The binder, a nanobody, covers a patch of helices and loops on bacterial dihydrofolate reductase, where aromatic side chains and exposed backbone lie among charged groups. All structures and outcomes here come from a computer model, so they are predictions and not measurements.

Target: MSHLKITLIVAAAENNVIGKDNQMPWHLPNDFKYFKKNTLEHSVIMGRKTFEAIGKALPDRRNIVISRNQDFHHPDVDTANSLQEAILYCRDEREVFVIGGANIYEQTLPFAHKVLLTRVHTTIEGDAVFPVLNPEEWALESEEKHFADDRHAFDYTFQIFNRK

Starting nanobody: QVQLVESGGRLVQTGGSLRLSCAASGDIFSLDNMGWFRQAPGKEREFVAAISLSSGSAYYADSVAGRFTISRDNAKNTVALQMNSLKPEDTAIYYCAAVTKDSDRGYWDYWGQGTQVTVSS

Co-folded model of the target and the binder:
């Protein structure tokens, strides 16, 4: 517990929209690769709605799904009743990734150490949003800008934020 | 590319049963899971059920657990949704969806056009 890093990983539009109707509003193959590269061989924590939206357990990662419904079961995931229980499952690990959705990001942000934020350079309508990172609490460590191309409809920037 | 075609939606009475089918064609080897979503008028689309094409493991929304059964036929590249004990609130357009093996933060990659299910009193 004392050495566990809690990292949020998220792709968000300029207006902090992360999803609509159980779908990501964009298709960014390089963000998918970035997500896999950072989360592979780690535990990932998500809400039940995010699990339903992803459509499968993520391979080569420990999938922890938060659900208050005690009857929720899936053979490929560990079920936790709360964020606190999910984090406790990871107490002997060095880093755990929180992958959504909006409610889980909001609950986790006060305890998080790091945010891997893919800023998608567009404004789009959606019903799920990522909380605003207060610049008095969060410092930009690095960023890597990428331009739109034949496989990416938008410019995007991989940003890393650390808690001050 | 993958194409998904649903069939079987129709009008049924409350308490009745209905079986939906979804046929997949094209690059079907790329698929990992298939499933069903539904959307009633004026409501957001909601998850219904999913099944792994490799293992046959199935997962259901709470609202349909115990009443609906998803199954697969890998020889025909189809999945089916057996819907029992239907209620008026099950009235919706039902969409088949598929997620690929390479979708690693991706959401459901392919969607059918939908089939209407109407459950009358």
């Amino acid at each position: 517990m004392s050495h566990l890093k809690i990292t949020l990983i998220v792709a968000a539009a300029e207006n902090n929209v992360i999803g609509k109707d159980n779908q990501m509003p964009w298709h960014l193959p390089n963000d998918f690769k970035y997500f896999k590269k950072n989360t592979l061989e780690h535990s990932v924590i998500m809400g039940r709605k995010t699990f339903e939206a992803i459509g499968k357990a993520l391979p080569d990662r420990r999938n922890i799904v938060i659900s208050r419904n005690q009857d929720f079961h899936h053979p490929d995931v560990d079920t936790a009743n709360s964020l606190q229980e999910a984090i406790l499952y990871c107490r002997d690990e060095r880093e755990v990734f929180v992958i959504g959705g909006a409610n889980i990001y909001e609950q986790t942000l006060p305890f998080a150490h790091k945010v891997l934020l893919t800023r998608v350079h567009t404004t789009i309508e959606g019903d799920a949003v990522f909380p605003v990172l207060n610049p008095e609490e969060w410092a930009l460590e690095s960023e890597e800008k990428h331009f739109a191309d034949d496989r990416h409809a938008f410019d995007y920037t991989f940003q890393i934020f650390n808690r001050k | 590319q993958v194409q998904l075609v649903e069939s079987g939606g129709r009008l049924v009475q409350t308490g009745g049963s209905l079986r939906l089918s979804c046929a997949a064609s094209g690059d079907i080897f790329s698929l990992d899971n298939m499933g069903w979503f539904r959307q009633a008028p004026g409501k957001e689309r909601e998850f219904v059920a999913a099944i792994s094409l490799s293992s046959g493991s199935a997962y259901y929304a709470d609202s349909v657990a115990g009443r609906f059964t998803i199954s697969r036929d890998n020889a025909k590249n189809t999945v089916a949704l057996q819907m029992n004990s239907l209620k008026p609130e099950d009235t919706a357009i039902y969409y088949c969806a598929a997620v690929t093996k390479d979708s690693d933060r991706g959401y459901w990659d392919y969607w059918g056009q939908g089939t209407q299910v109407t459950v009358s009193s």

Numbering runs sequentially along each chain, with no antibody scheme. Every substitution is in the binder, and each trial is compared with the incumbent, the best design so far.

## Trial 1: S103R/Y107I

What does S103R/Y107I do in CDR3?

Result: Computed binding goes down. Binder R103 keeps the backbone hydrogen bond to target K56, but I107 gives up tyrosine's packing on target Q23, M24, A53 and I54. Both new side chains lie against target F32, apparently a poor exchange.

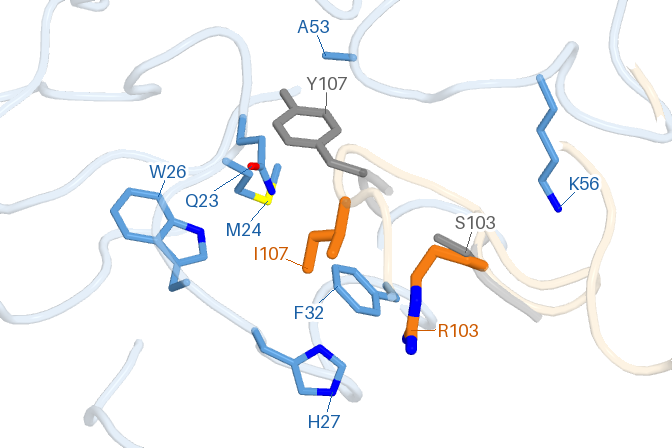
S103R/Y107I near target M24, F32 and K56, with old side chains gray, new ones orange and target residues blue. Throughout, dashed lines are the polar contacts of just the one model drawn; a bond that most other predictions lack is treated as absent in the text.

## Trial 2: N33W

How does N33W fare in CDR1?

Result: It scores far below the incumbent. Asparagine hydrogen-bonds to the backbone of target G55, whereas tryptophan leaves the model without a reliable complex. A large ring probably cannot fit so close to the target's main chain.

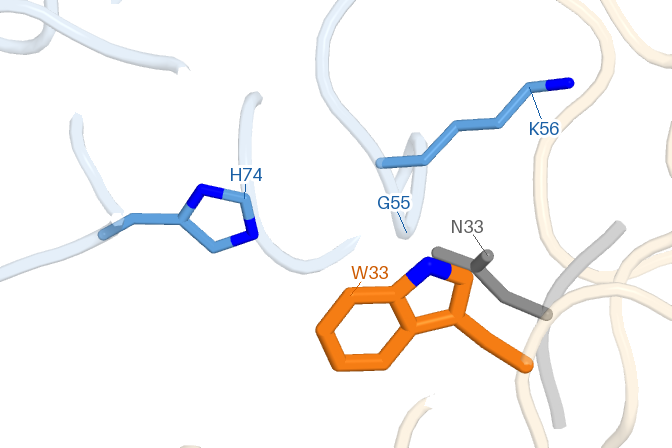
N33W with target G55, K56 and H74.

## Trial 3: Y59M/W108P

What follows from Y59M/W108P, in CDR2 and CDR3?

Result: Computed binding goes down sharply. Methionine still packs on target F51 and H74 but lacks tyrosine's hydrogen bonds to target R48 and E52. Proline cannot make tryptophan's bonds to the backbone of target E52 and A53, and CDR3 loses its backbone bonds to target K56. Either substitution could be responsible.

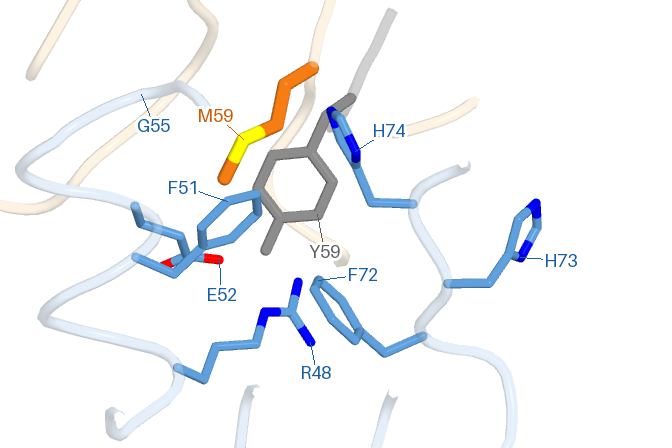
Y59M with target R48, F51, E52 and H74.

## Trial 4: Y107R/W108T

What happens when Y107R/W108T makes neighboring CDR3 aromatics polar?

Result: The pair is predicted to diminish binding. Binder R107 hydrogen-bonds to target W26 and H27, and T108 to target Q23. These bonds seem not to repay the lost ring packing around target A53, I54 and G55.

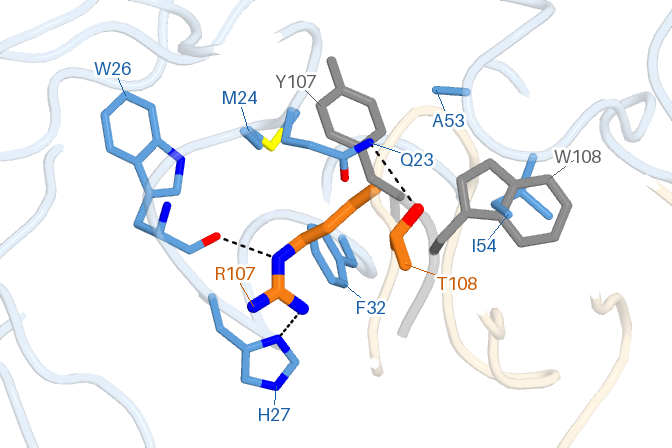
Y107R/W108T with target Q23, W26, H27 and A53.

## Trial 5: Y59W/S103D

How does Y59W/S103D, spanning CDR2 and CDR3, compare?

Result: Computed binding goes up, making this the incumbent. Tryptophan gives up tyrosine's hydrogen bonds but keeps a broad ring against target F51, F72 and H74. Binder D103 forms salt bridges with target K36 and R61, taking over from D104 at R61. Both changes suit their surroundings, and this trial cannot separate them.

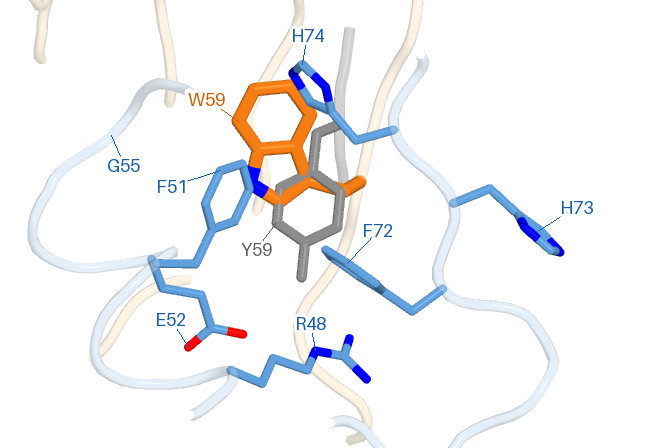
Y59W with target F51, F72 and H74.

## Trial 6: G106P

What is the effect of G106P within CDR3?

Result: It is predicted to boost binding and is carried forward. Glycine only grazes target I54 and K56, while proline packs on target F32. Binder Y107 shifts toward target H27, and binder R105 gains a backbone bond to target K56. Proline may steady the loop in a useful shape.

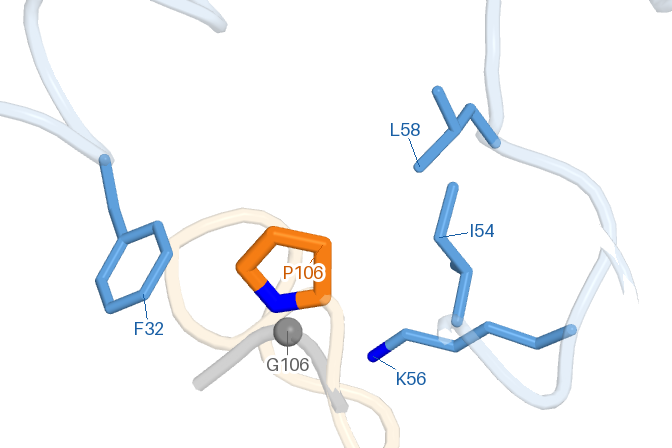
G106P with target F32, I54 and K56.

## Trial 7: T100G

What does removing a CDR3 side chain with T100G do?

Result: The variant scores below the incumbent. Its backbone bond to target K56 survives, but binder R105 loses its own, and binder Y107 leaves target H27. Glycine's flexibility may loosen the loop.

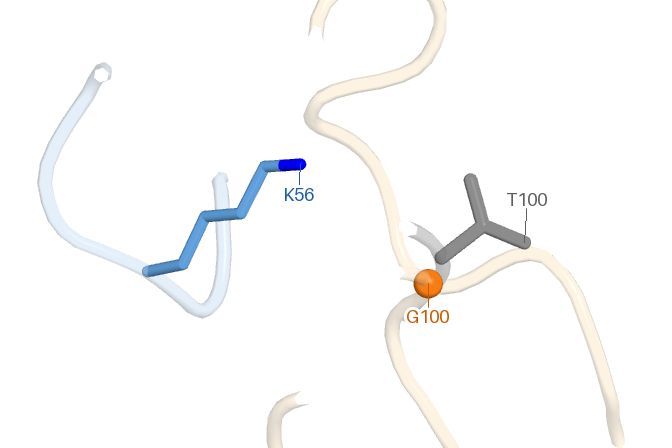
T100G with target K56.

## Trial 8: D104E

Does lengthening a CDR3 acid with D104E matter?

Result: Computed binding holds about level, and the incumbent stays. Glutamate trades aspartate's salt bridge with target K36 for one with target R61 and packs on target F35 and L58. Either acid evidently finds a positive partner.

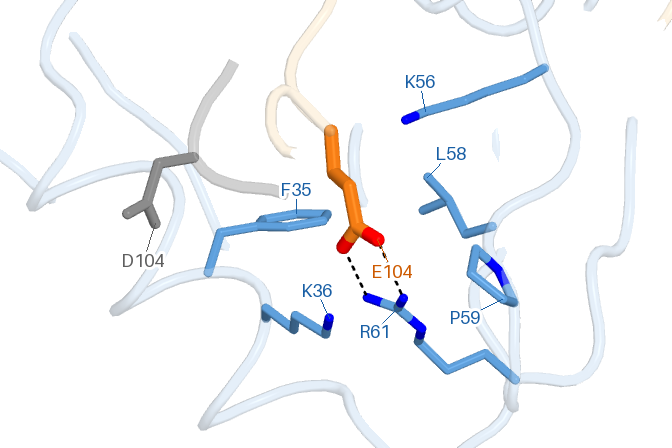
D104E with target F35, K36 and R61, the old binder laid onto the new pose.

## Trial 9: P106K/Y107W

How does CDR3 respond to P106K/Y107W?

Result: Computed binding goes down. Lysine packs on target F32 as proline does, but tryptophan moves from target H27 and F32 to M24, A53 and I54. Binder R105 loses its backbone bond to target K56, suggesting a rearranged loop.

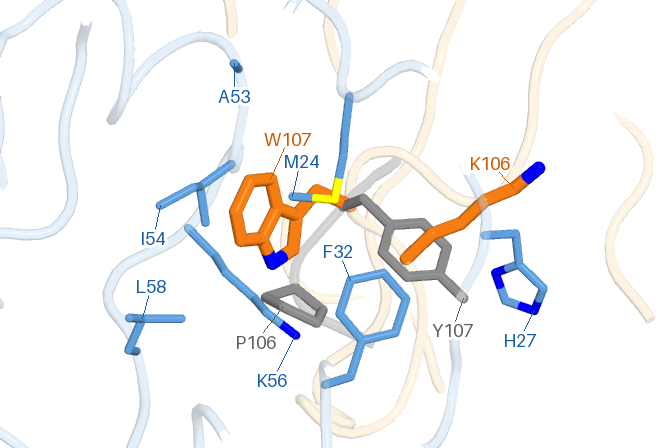
P106K/Y107W with target M24, H27, F32 and I54.

## Trial 10: N33F/R105S

What comes of N33F/R105S, in CDR1 and CDR3?

Result: It scores far below the incumbent. The model finds no dependable arrangement, so the bonds from binder N33 to target G55 and binder R105 to target K56 cannot be traced. The echo of N33W points to bulk at position 33, though serine may contribute.

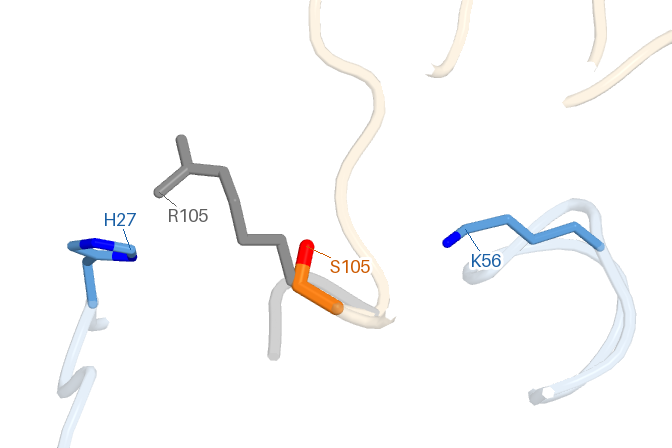
R105S with target H27 and K56.

## Trial 11: S57G/R105T

What does shortening side chains in CDR2 and CDR3 with S57G/R105T do?

Result: This is predicted to diminish binding. Glycine loses serine's packing on target P75. Threonine rests on target F32 without arginine's backbone bond to target K56. Either loss could matter.

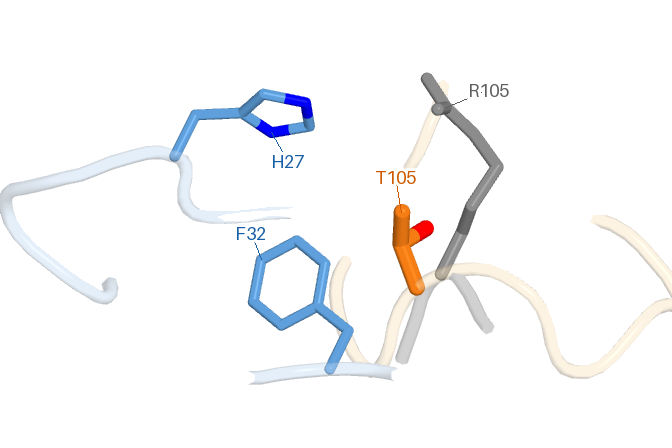
R105T with target H27 and F32.

## Trial 12: V99L/R105P

How does V99L/R105P fare in CDR3?

Result: Computed binding goes down. Leucine keeps valine's contact with target G55 but not K56. The new proline packs on target F32 in place of binder P106, and the backbone bond from position 105 to target K56 disappears. Binder D104 also loses its salt bridge with target K36.

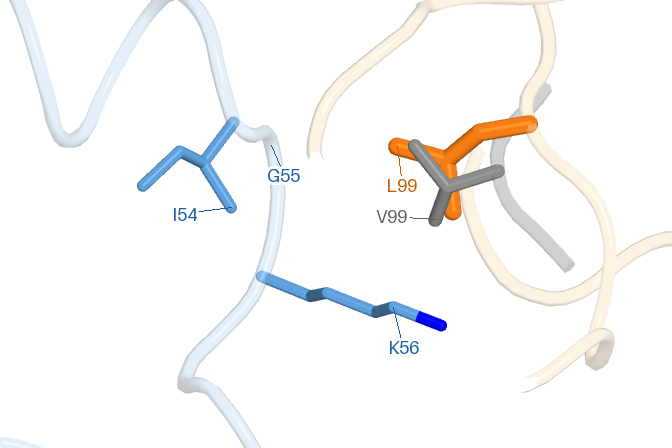
V99L with target I54, G55 and K56.

## Trial 13: D32V

What happens when D32V removes a charge from CDR1?

Result: The design scores below the incumbent. Aspartate only brushes target K56 here, and valine makes no lasting contact. The two charges pair in the starting design, so lost electrostatic attraction is a plausible cause.

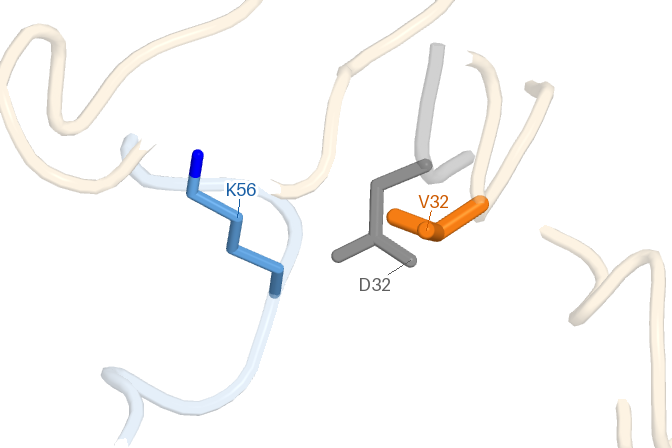
D32V with target K56.

## Trial 14: Y107N

What does Y107N, a small polar substitution in CDR3, do?

Result: It is predicted to diminish binding. Tyrosine packs on target H27 and F32, while asparagine merely skims target A53 and I54. It seems too small to replace the ring.

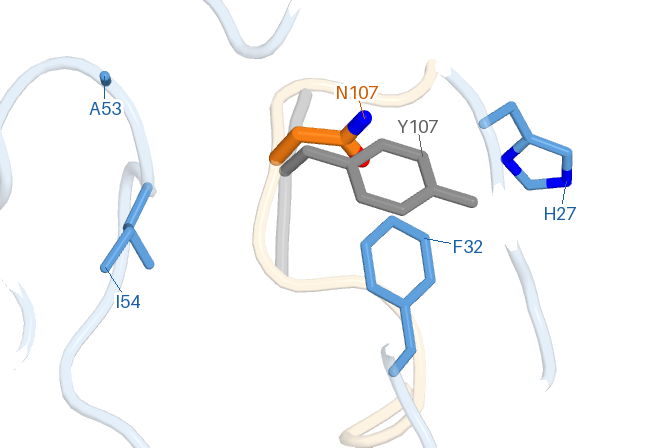
Y107N with target H27, F32, A53 and I54.

## Trial 15: W59Y

What if W59Y restores the original CDR2 residue?

Result: Computed binding goes down steeply. Both rings pack on target F51 and H74, so local contacts do not explain the drop. Farther off, binder R105 loses its bond to target K56 and binder Y107 leaves target H27. This lone substitution shows that the model prefers tryptophan in this background.

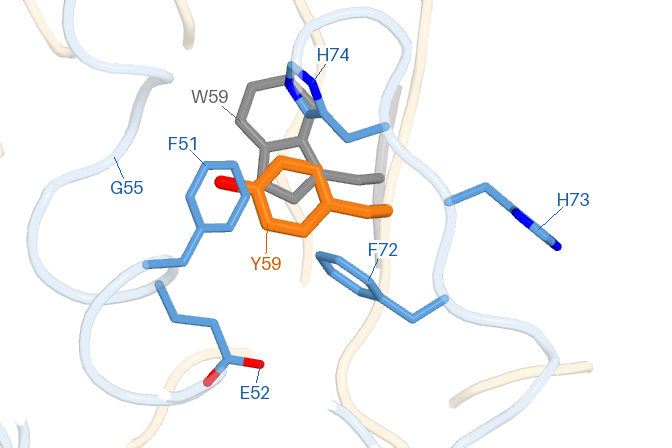
W59Y with target F51 and H74.

## Trial 16: D104N/Y107F

How does D104N/Y107F, removing a charge and a hydroxyl from CDR3, compare?

Result: It scores below the incumbent. Neutral asparagine cannot keep the salt bridge with target K36. Phenylalanine stays on target F32 but trades H27 for M24 and I54. The missing charge is a likely cost, though it is not isolated.

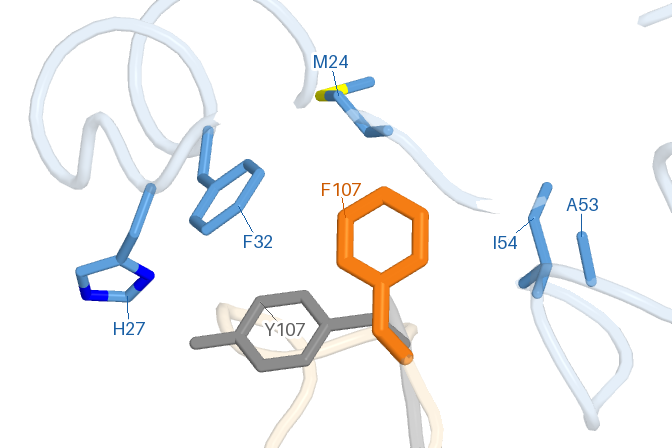
Y107F with target M24, H27, F32 and I54.

## Trial 17: D104E/D109E

What does lengthening a pair of CDR3 acids with D104E/D109E do?

Result: Computed binding goes up, and the pair is kept. Binder E104 swaps a salt bridge with target K36 for one with R61 and packs on target F32, F35 and K36. Binder D32 regains its salt bridge with target K56. Since D104E alone changes little, D109E appears to contribute, perhaps only in combination. Its faint touch on target H27, where aspartate has no stable contact, does not explain how.

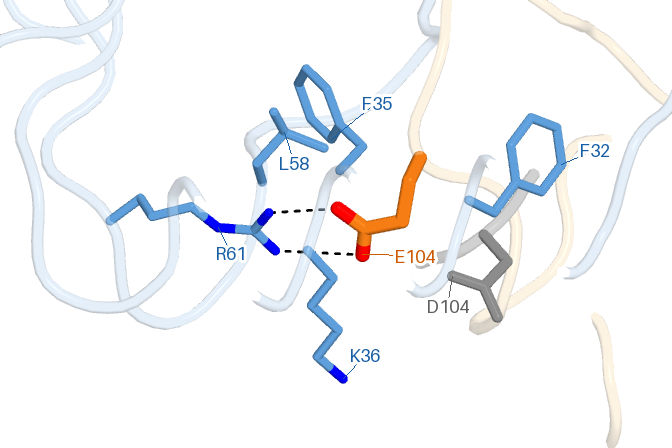
D104E with target F32, F35, K36 and R61, the old binder laid onto the new pose.

## What the target wants

The best design carries Y59W/S103D/D104E/G106P/D109E. It scores far above the start, and its interface is modelled with confidence.

Final nanobody: QVQLVESGGRLVQTGGSLRLSCAASGDIFSLDNMGWFRQAPGKEREFVAAISLSSGSAWYADSVAGRFTISRDNAKNTVALQMNSLKPEDTAIYYCAAVTKDDERPYWEYWGQGTQVTVSS

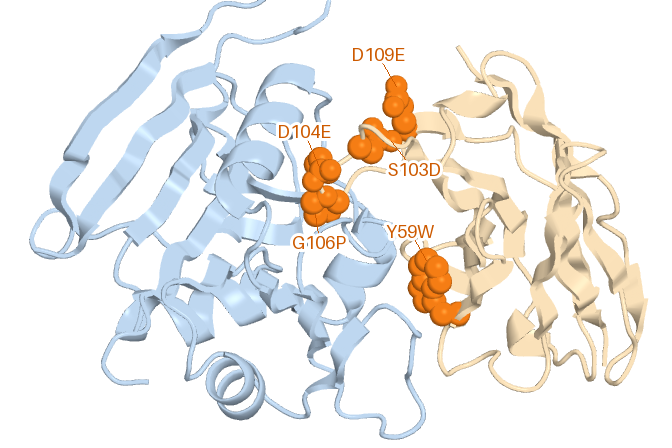
The final complex, target pale blue and binder pale orange, with side chains that differ from the start as orange spheres.

The predictions favor aromatic binder residues at three places: W59 against target F51 and H74, Y107 against target H27 and F32, and W108 over target A53 and G55. They also favor a firm CDR3, with proline at 106 and the backbone of T100 and K101 bonding to target K56.

The favored charges complement the target's. Binder D32 meets target K56, an acid at 104 meets target K36 or R61, and the untested framework residue D62 meets target R48. Binder R105 pairs with target D31 in the final model, and every variant replacing it scores lower, though each carries a second substitution.

The predictions argue against bulky rings at binder position 33, where asparagine bonds to the backbone of target G55, and against glycine at 100. They also disfavor neutralizing the acids facing the target's lysines, or trading the aromatic anchors for smaller or more polar side chains.